# An antibody Fv against a bacterial GTP-binding protein

## The starting interface

The starting design is an antibody Fv that sits across a largely helical surface of a bacterial GTP-binding protein.

Starting design: VH: EVKLQESGPSLVKPSQTLSLTCSVTGDSLFIPYWSWIRQFPGNRLEYMGFVLIDGSAYYNPSLKSRISITRDTSKNQYYLDLNSVTTEDTAVYYCANIFLDYWGQGTTVTVSS VL: DIELTQSPATLSVTPGNSVSISCRASQSVLSKNGIQLLFWYQQKSHESPRLLIKYASILESGIPSRFSGSGSGTDFTLSINSVETEDLAVYFCQQSLRLPRTFGGGTKLEIK

Target, possibly one domain of the protein: MHIDDHSLCNDFPQQRELILRLINGNEEFARIAEAYTRIDIEIHALEVDESPIGDDSMHQLKHQRSLLKDGLYERMMAAE

Predicted starting complex, target first:
């Protein structure tokens, strides 16, 4: 998967090479990174679109994005 | 691996409420937000809506508040209610995750007198 | 709503030949981050849809490499190189840029 959204790499610029290596070499990490990227894209699109989705739903999506990011970070630290 | 299974009646009379259940099994590291999609005779697909963990939901405006999507997290089940059905609601009904990469097998619902 | 128009509606092909299926969106499906929120699905008879191509051009895991996607903005193409008999199906494009999510009308691929 080649999501050049760079959301995760933008969050952790000093670990970019590690992130790319893990995405290419660890199936579980790659699936979580894809989910993070997909939810980030959806949040961005909904914010721009003035979607009828409620504030609580938007906050829930943002919370889940944070949980995915934290899980990716934890796995990155374990791989160092 | 996540598995989804739709269940409910295959025949519903006009003006009644169509009620379907999506049962989800398997472990997931992702957000288990679930969508309902239906497929009419002739293959046309319609996105119906989704429900989030907190119970908030999005509904396709085309369903004009006839639709309700709810969940019971203790049973890991998600529900579709469609009120005041007509023969035009005859379709195969699918549940799927919010990203539309995991789909159930679908359940055929016929609305007929 | 973003309307997706597929062409052709039906396509007949001899195994081993290549085909292309078109999807035209009524509005761009390009996100501000430069990602095409356009997806392709395969649906065989009596089965649920199966994701083939994500983000217009990225092959889903487990999908044969004879499938590929291309395009940007409003015009997208699914290509099948060297069609096999197992590719008999209806193919749909789907957009996720705007709610409601919408699907194309489908293209039925028939094998001669």
């Amino acid at each position: 998967m080649h999501i050049d959204d760079h959301s995760l790499c933008n969050d952790f610029p000093q670990q970019r090479e590690l992130i790319l290596r893990l995405i290419n070499g660890n199936e579980e990490f790659a699936r979580i990174a894809e989910a993070y990227t997909r939810i980030d894209i959806e949040i961005h699109a909904l914010e721009v679109d003035e979607s009828p989705i409620g504030d609580d739903s938007m906050h829930q999506l943002k919370h889940q994005r944070s949980l995915l990011k934290d899980g990716l970070y934890e796995r990155m630290m374990a791989a160092e | 691996e996540v598995k989804l299974q739709e269940s409910g009646p295959s025949l519903v009379k006009p003006s009644q409420t169509l009620s379907l259940t999506c049962s989800v099994t398997g472990d997931s590291l992702f957000i288990p937000y679930w969508s309902w999609i239906r497929q009419f005779p002739g293959n046309r697909l319609e996105y119906m809506g989704f429900v989030l963990i907190d119970g908030s939901a999005y509904y396709n405006p085309s369903l004009k508040s006839r639709i309700s999507i709810t969940r019971d997290t203790s049973k890991n089940q998600y529900y579709l209610d469609l009120n005041s059905v007509t023969t035009e609601d005859t379709a195969v009904y699918y549940c799927a995750n919010i990203f539309l990469d995991y789909w159930g097998q679908g359940t055929t619902v016929t609305v007929s007198s | 709503d973003i309307e997706l128009t597929q062409s052709p509606a039906t396509l007949s092909v001899t195994p081993g030949n290549s085909v292309s299926i078109s999807c035209r969106a009524s509005q761009s499906v390009l996100s501000k981050n430069g990602i095409q929120l356009l997806f392709w699905y395969q649906q065989k008879s009596h089965e649920s849809p199966r994701l083939l191509i994500k983000y217009a051009s990225i092959l889903e895991s487990g999908i044969p490499s004879r499938f590929s996607g291309s395009g940007s903005g409003t015009d997208f193409t699914l290509s099948i190189n060297s069609v096999e008999t197992e590719d008999l199906a209806v193919y749909f494009c789907q957009q996720s840029l705007r709610l409601p999510r919408t699907f194309g009308g489908g293209t039925k691929l028939e094998i001669k």

All structures and effects on binding described here come from computation, with no experimental measurement. Binder residues carry H: or L: for the heavy or light chain, and unprefixed residues belong to the target. Numbering runs sequentially along each chain.

In CDR-H3, H:Phe99 lies against Arg38 and H:Asp101 forms a salt bridge with it. CDR-H1 covers Ala35, Ile39 and Leu61, while CDR-H2 reaches Pro52, Ile53 and Ser57. The light chain rests on Ile3 and Ile41 and pairs basic side chains with Glu34, Glu42 and Asp49.

Each trial makes one mutation in the template, the best design so far, and is judged against it.

## The heavy-chain loops and the light-chain rim

Trial 1, L:Leu99→Ile, ranks lower than the starting design. The CDR-L3 leucine only grazes Leu46, and the mutant cannot be placed reliably on the target, so contacts do not explain the loss.

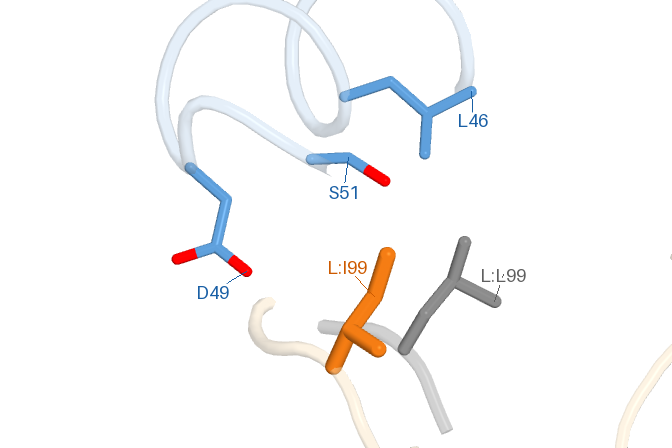
L:Leu99→Ile, with the old side chain gray, the new one orange, and target residues Leu46, Asp49 and Ser51 blue. Throughout, dashed lines are the polar contacts of just the one model drawn; the text counts only contacts that most of the models share.

In trial 2, H:Ile98→Leu leaves predicted affinity about the same. Either isomer just brushes Glu42 from CDR-H3. A salt bridge from H:Asp27 to Arg31 and packing of L:Ile35 against Ile3 appear elsewhere, without net benefit.

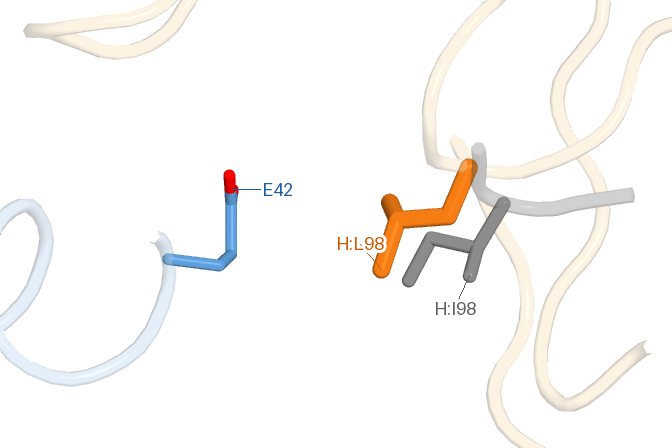
H:Ile98→Leu beside target Glu42.

Trial 3, H:Ile31→Asn, ranks about level with the template. The CDR-H1 isoleucine lies against Ile39, whereas asparagine finds no lasting partner. That hydrophobic contact seems to contribute little in this template.

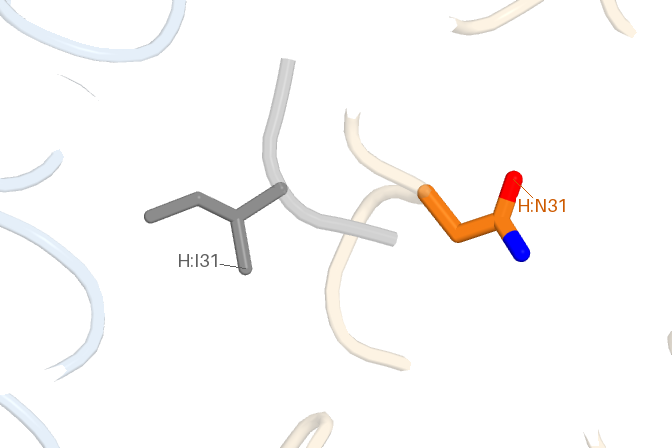
H:Ile31→Asn, with the old binder laid onto the new pose.

With L:Asn33→Ser in trial 4, the modelled interaction gets weaker. This CDR-L1 asparagine makes only marginal contact with His44. The serine variant has no trustworthy pose, leaving the cause open.

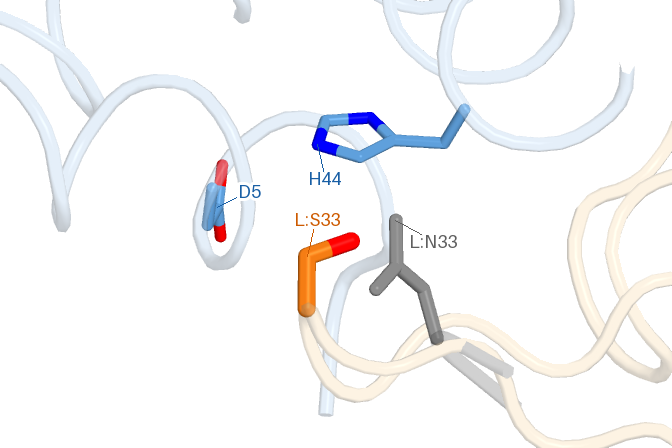
L:Asn33→Ser near target Asp5 and His44.

Trial 5, H:Phe99→Tyr, is predicted to destabilize the complex. Phenylalanine lies against Arg38 and hydrogen-bonds to it through the backbone. An added hydroxyl may be hard to accommodate here, but the mutant's placement is too uncertain to confirm this.

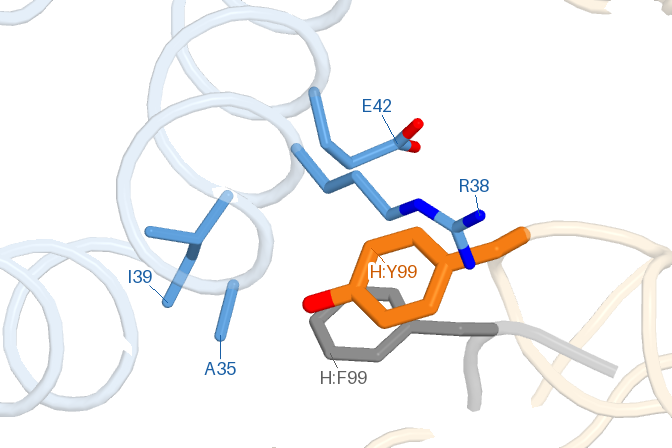
H:Phe99→Tyr among target Ala35, Arg38, Ile39 and Glu42.

In trial 6, H:Phe50→Val leaves the modelled interaction essentially unchanged. The smaller CDR-H2 side chain loses Ile53 and the pose shifts. New contacts may compensate: H:Asp54 meets Asp56, L:Ile35 meets Ile3, and the L:Leu99 backbone hydrogen-bonds to Asp49. The starting design remains the template.

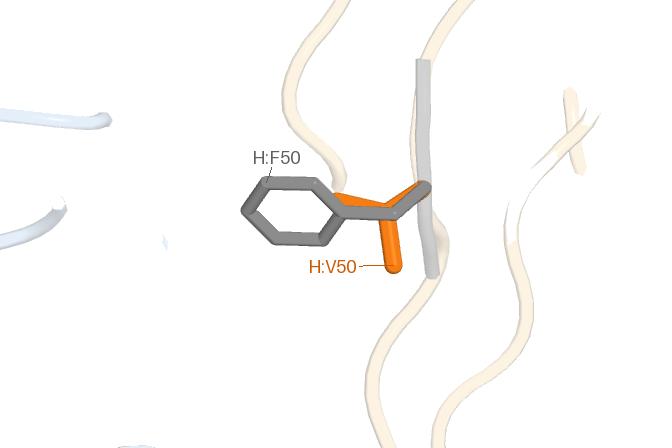
H:Phe50→Val, with the old binder superimposed on the new pose.

## CDR-L1 and CDR-H1 against the helices

With L:Lys32→Tyr in trial 7, predicted affinity is far higher, and the mutant becomes the template. Lysine touches Val48, whereas tyrosine lies against Ile41 and His44 and hydrogen-bonds to Asp40. A rigid ring with a polar tip probably suits this mixed patch by covering nonpolar surface while reaching the carboxylate.

Elsewhere, H:Tyr33 gains a hydrogen bond to Gln60, H:Leu52 meets Leu61, and H:Ser56 settles against Ser57. The H:Asp101 salt bridge to Arg38 is lost, but so is a close approach of like charges between L:Glu60 and Glu34. Some of the gain may therefore arise away from the tyrosine.

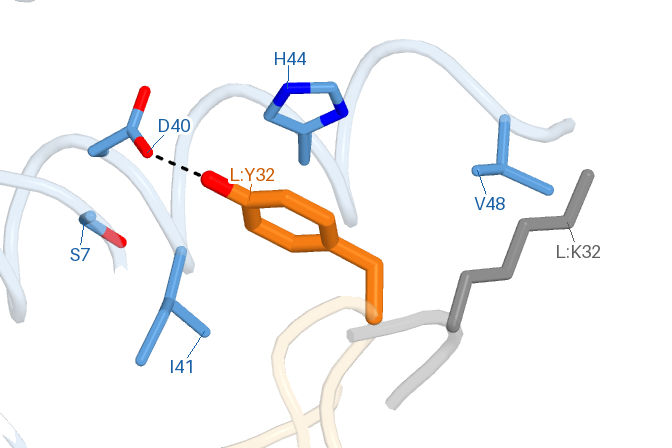
L:Lys32→Tyr with target Ser7, Asp40, Ile41, His44 and Val48.

Trial 8, H:Tyr33→Asn, is predicted to stabilize the complex and joins L:Tyr32 in the template. The old ring spans Gln60, Leu61 and Gln64, with hydrogen bonding to Gln60. Asparagine trades this for a hydrogen bond to Gln64, a natural pairing of amides.

Meanwhile H:Ile53 reaches Gln60, H:Ser56 meets Asp56, and L:Tyr32 hydrogen-bonds to Ser7, although L:Tyr55 loses its bond to Arg38. Removing bulk plausibly lets neighboring CDR-H2 sit closer, so a residue can touch less yet serve the interface better.

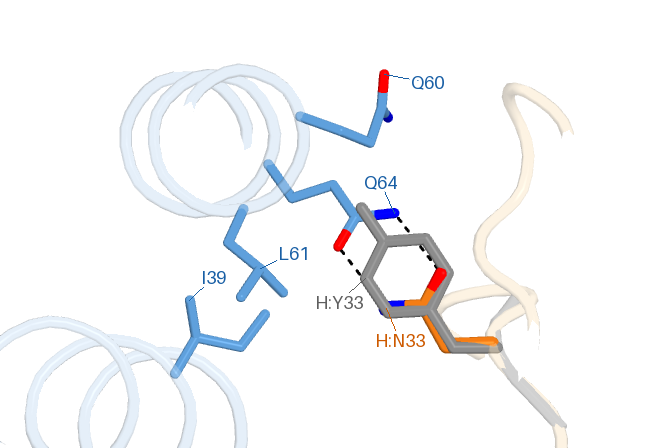
H:Tyr33→Asn with target Ile39, Gln60, Leu61 and Gln64.

In trial 9, H:Ile31→Asp lowers predicted affinity. Isoleucine now touches both Ile39 and Leu68, and aspartate holds neither, although H:Phe30 picks up Leu68. Asparagine is tolerated here in the starting design, so the penalty may reflect a charge beside nonpolar residues, or a larger role for isoleucine in this template.

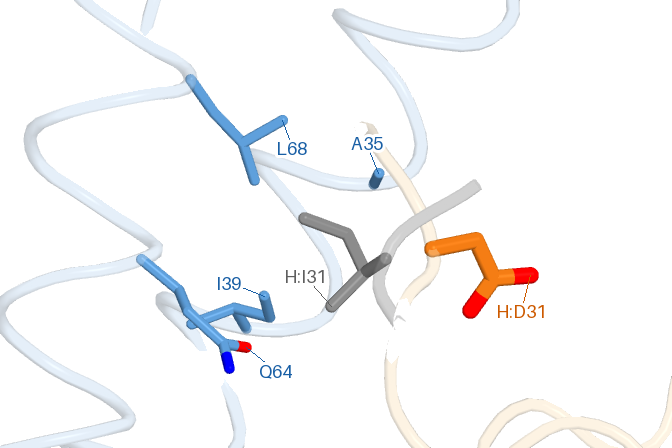
H:Ile31→Asp near target Ala35, Ile39, Gln64 and Leu68.

Trial 10, L:Val29→Leu, ranks lower. Neither residue keeps contact with the target, which suggests an indirect effect on the shape of CDR-L1. L:Ser31 loses Ile41 and L:Tyr32 loses its bond to Ser7, and new hydrogen bonds to Arg38 elsewhere do not make up the difference.

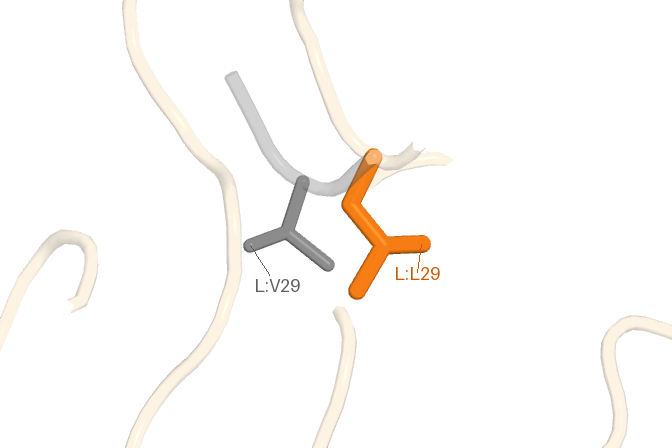
A close-up of L:Val29→Leu.

The modelled interaction gets weaker with L:Ile35→Leu in trial 11. Isoleucine bridges Ile3 and Ile41, while leucine keeps only Ile3. L:Ser31 also leaves Ile41, and L:Tyr32 loses its Ser7 bond and Asp40 packing. With size and hydrophobicity nearly unchanged, the position of the branch probably matters.

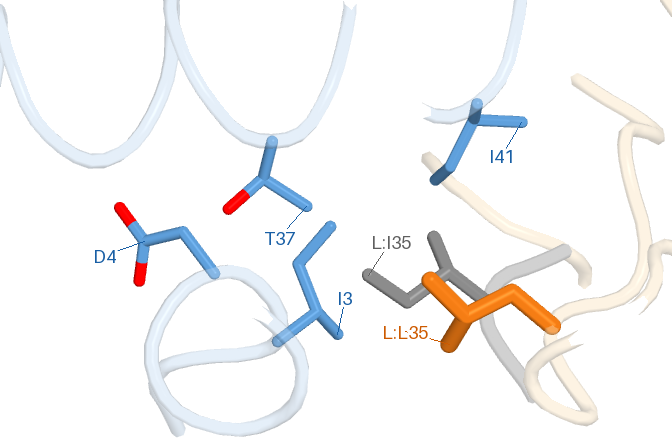
L:Ile35→Leu among target Ile3, Asp4, Thr37 and Ile41.

Trial 12, L:Phe39→Trp, is predicted to destabilize the complex. Both rings lie against Arg38, so the larger indole gains no new partner. Its bulk may displace the surrounding loops, since L:Ser31 parts from Ile41, H:Ser56 from Asp56, and L:Tyr32 no longer bonds to Ser7.

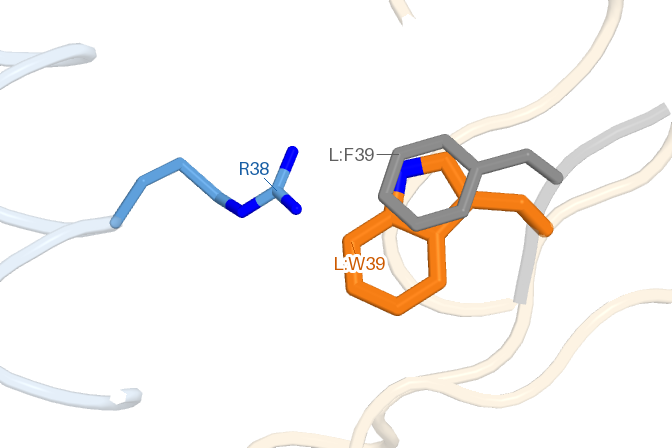
L:Phe39→Trp beside target Arg38.

## CDR-L2 and CDR-L3

In trial 13, L:Ile58→Val leaves predicted affinity about the same. Isoleucine touches Met1 and Ile3 at the target's N-terminus, and the shorter valine lets go of both. These contacts appear dispensable.

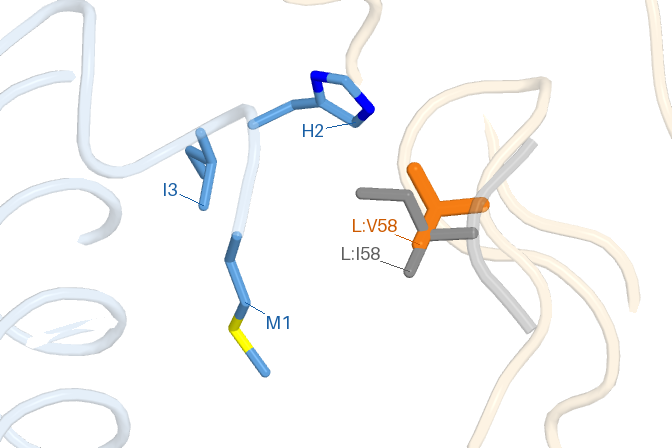
L:Ile58→Val near target Met1, His2 and Ile3.

Trial 14, L:Leu97→Val, ranks far lower. The CDR-L3 leucine only skims Ile41 and Ala45, and valine still skims Ala45, so direct contacts hardly explain so large a drop. Leucine may instead support CDR-L1, where L:Ser31 loses Ile41 and L:Tyr32 loses its Ser7 bond and Asp40 packing.

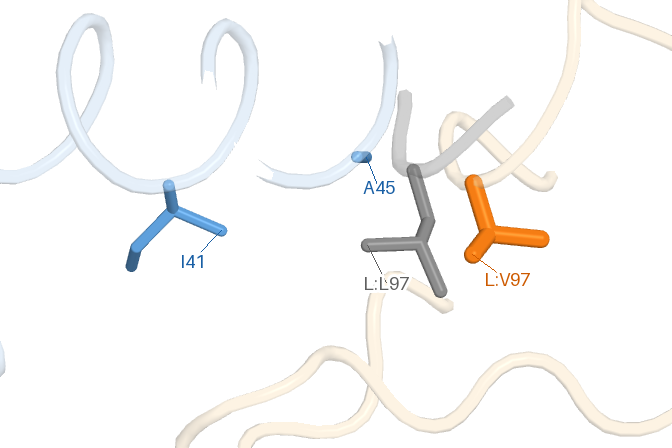
L:Leu97→Val beside target Ile41 and Ala45.

With L:Tyr55→Trp in trial 15, the modelled interaction gets much weaker. The CDR-L2 tyrosine contacts Ile3, Glu34 and Arg38 and hydrogen-bonds to Glu34. Tryptophan exchanges Ile3 for Ile41 and loses that bond. The pose shifts, restoring the H:Asp101 salt bridge but breaking the L:Ser31 contact with Ile41 and the L:Tyr32 bond to Ser7. Both the extra bulk and the missing hydroxyl may contribute.

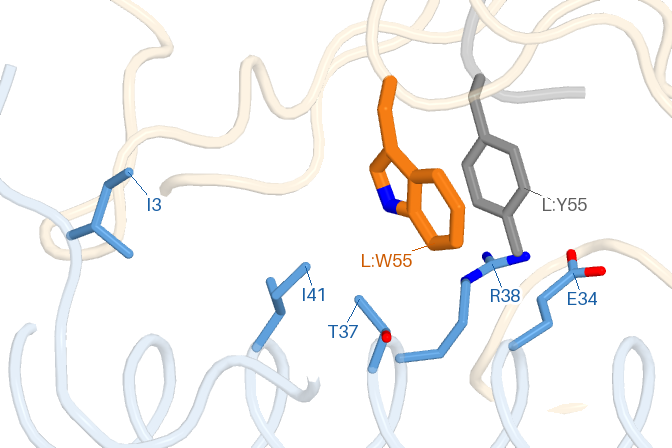
L:Tyr55→Trp with target Ile3, Glu34, Thr37, Arg38 and Ile41.

Trial 16, L:Arg101→Val, ranks about level with the template. Valine gives up the salt bridge from CDR-L3 to Glu42 and finds no replacement. The ion pair may earn little more than it costs to pull its charges out of water.

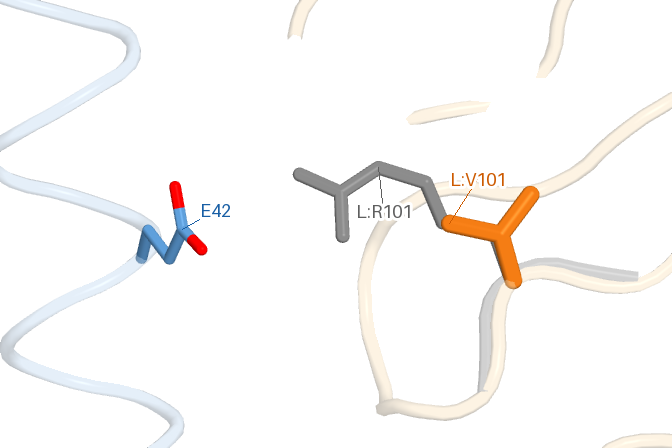
L:Arg101→Val beside target Glu42.

In trial 17, L:Ile58→Thr makes no appreciable difference to predicted affinity, and the template stands. Like valine, threonine loses Met1 and Ile3. The similar result for polar and nonpolar replacements suggests that this position bears little load.

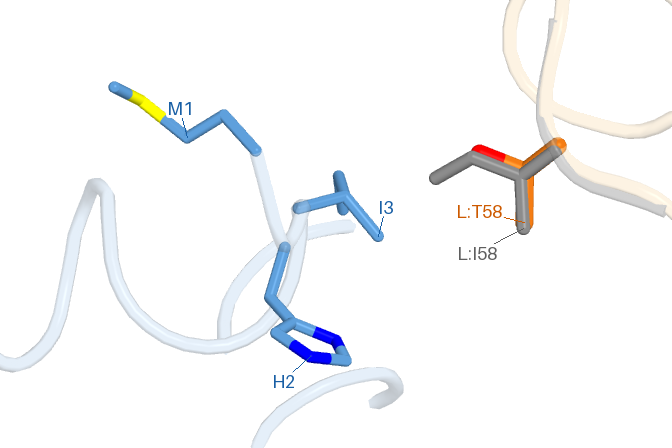
L:Ile58→Thr near target Met1, His2 and Ile3.

## The interface as a whole

The best design is L:Lys32→Tyr/H:Tyr33→Asn. It ranks far higher than the start, and its interface is predicted with moderate confidence.

Final design: VH: EVKLQESGPSLVKPSQTLSLTCSVTGDSLFIPNWSWIRQFPGNRLEYMGFVLIDGSAYYNPSLKSRISITRDTSKNQYYLDLNSVTTEDTAVYYCANIFLDYWGQGTTVTVSS VL: DIELTQSPATLSVTPGNSVSISCRASQSVLSYNGIQLLFWYQQKSHESPRLLIKYASILESGIPSRFSGSGSGTDFTLSINSVETEDLAVYFCQQSLRLPRTFGGGTKLEIK

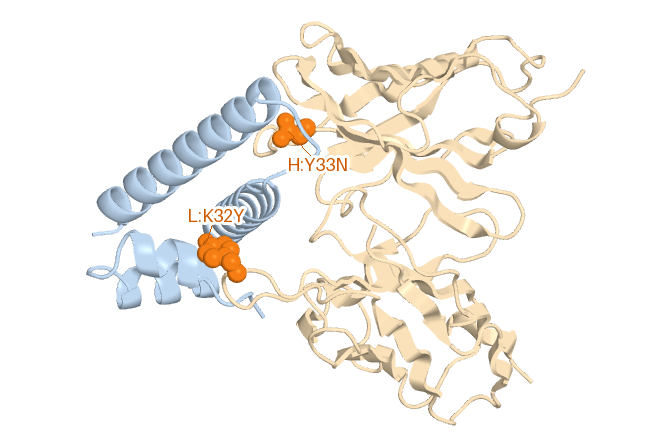
The whole final complex, with the target pale blue, the binder pale orange, and side chains that differ from the start as orange spheres.

The predictions favor a binder that fits closely around Arg38, Asp40, Ile41 and His44. The clearest preference is for L:Tyr32, whose ring covers the helix while it hydrogen-bonds to Asp40 and Ser7. Facing Gln64, the small polar H:Asn33 is preferred to tyrosine.

They also favor keeping H:Phe99 and L:Phe39 against Arg38, L:Tyr55 bonded to Glu34, and the beta-branched L:Ile35 between Ile3 and Ile41. L:Val29 and L:Leu97 appear to matter as supports, while L:Asn33 and L:Leu99 outrank their tested replacements for unclear reasons. There is more latitude at L:Ile58 and L:Arg101 and, at least in the starting design, at H:Phe50 and H:Ile98.

The models disfavor larger aromatics around Arg38, a negative charge facing Ile39 and Leu68, and even conservative mutations that loosen the hold of CDR-L1 on Ser7 and Ile41.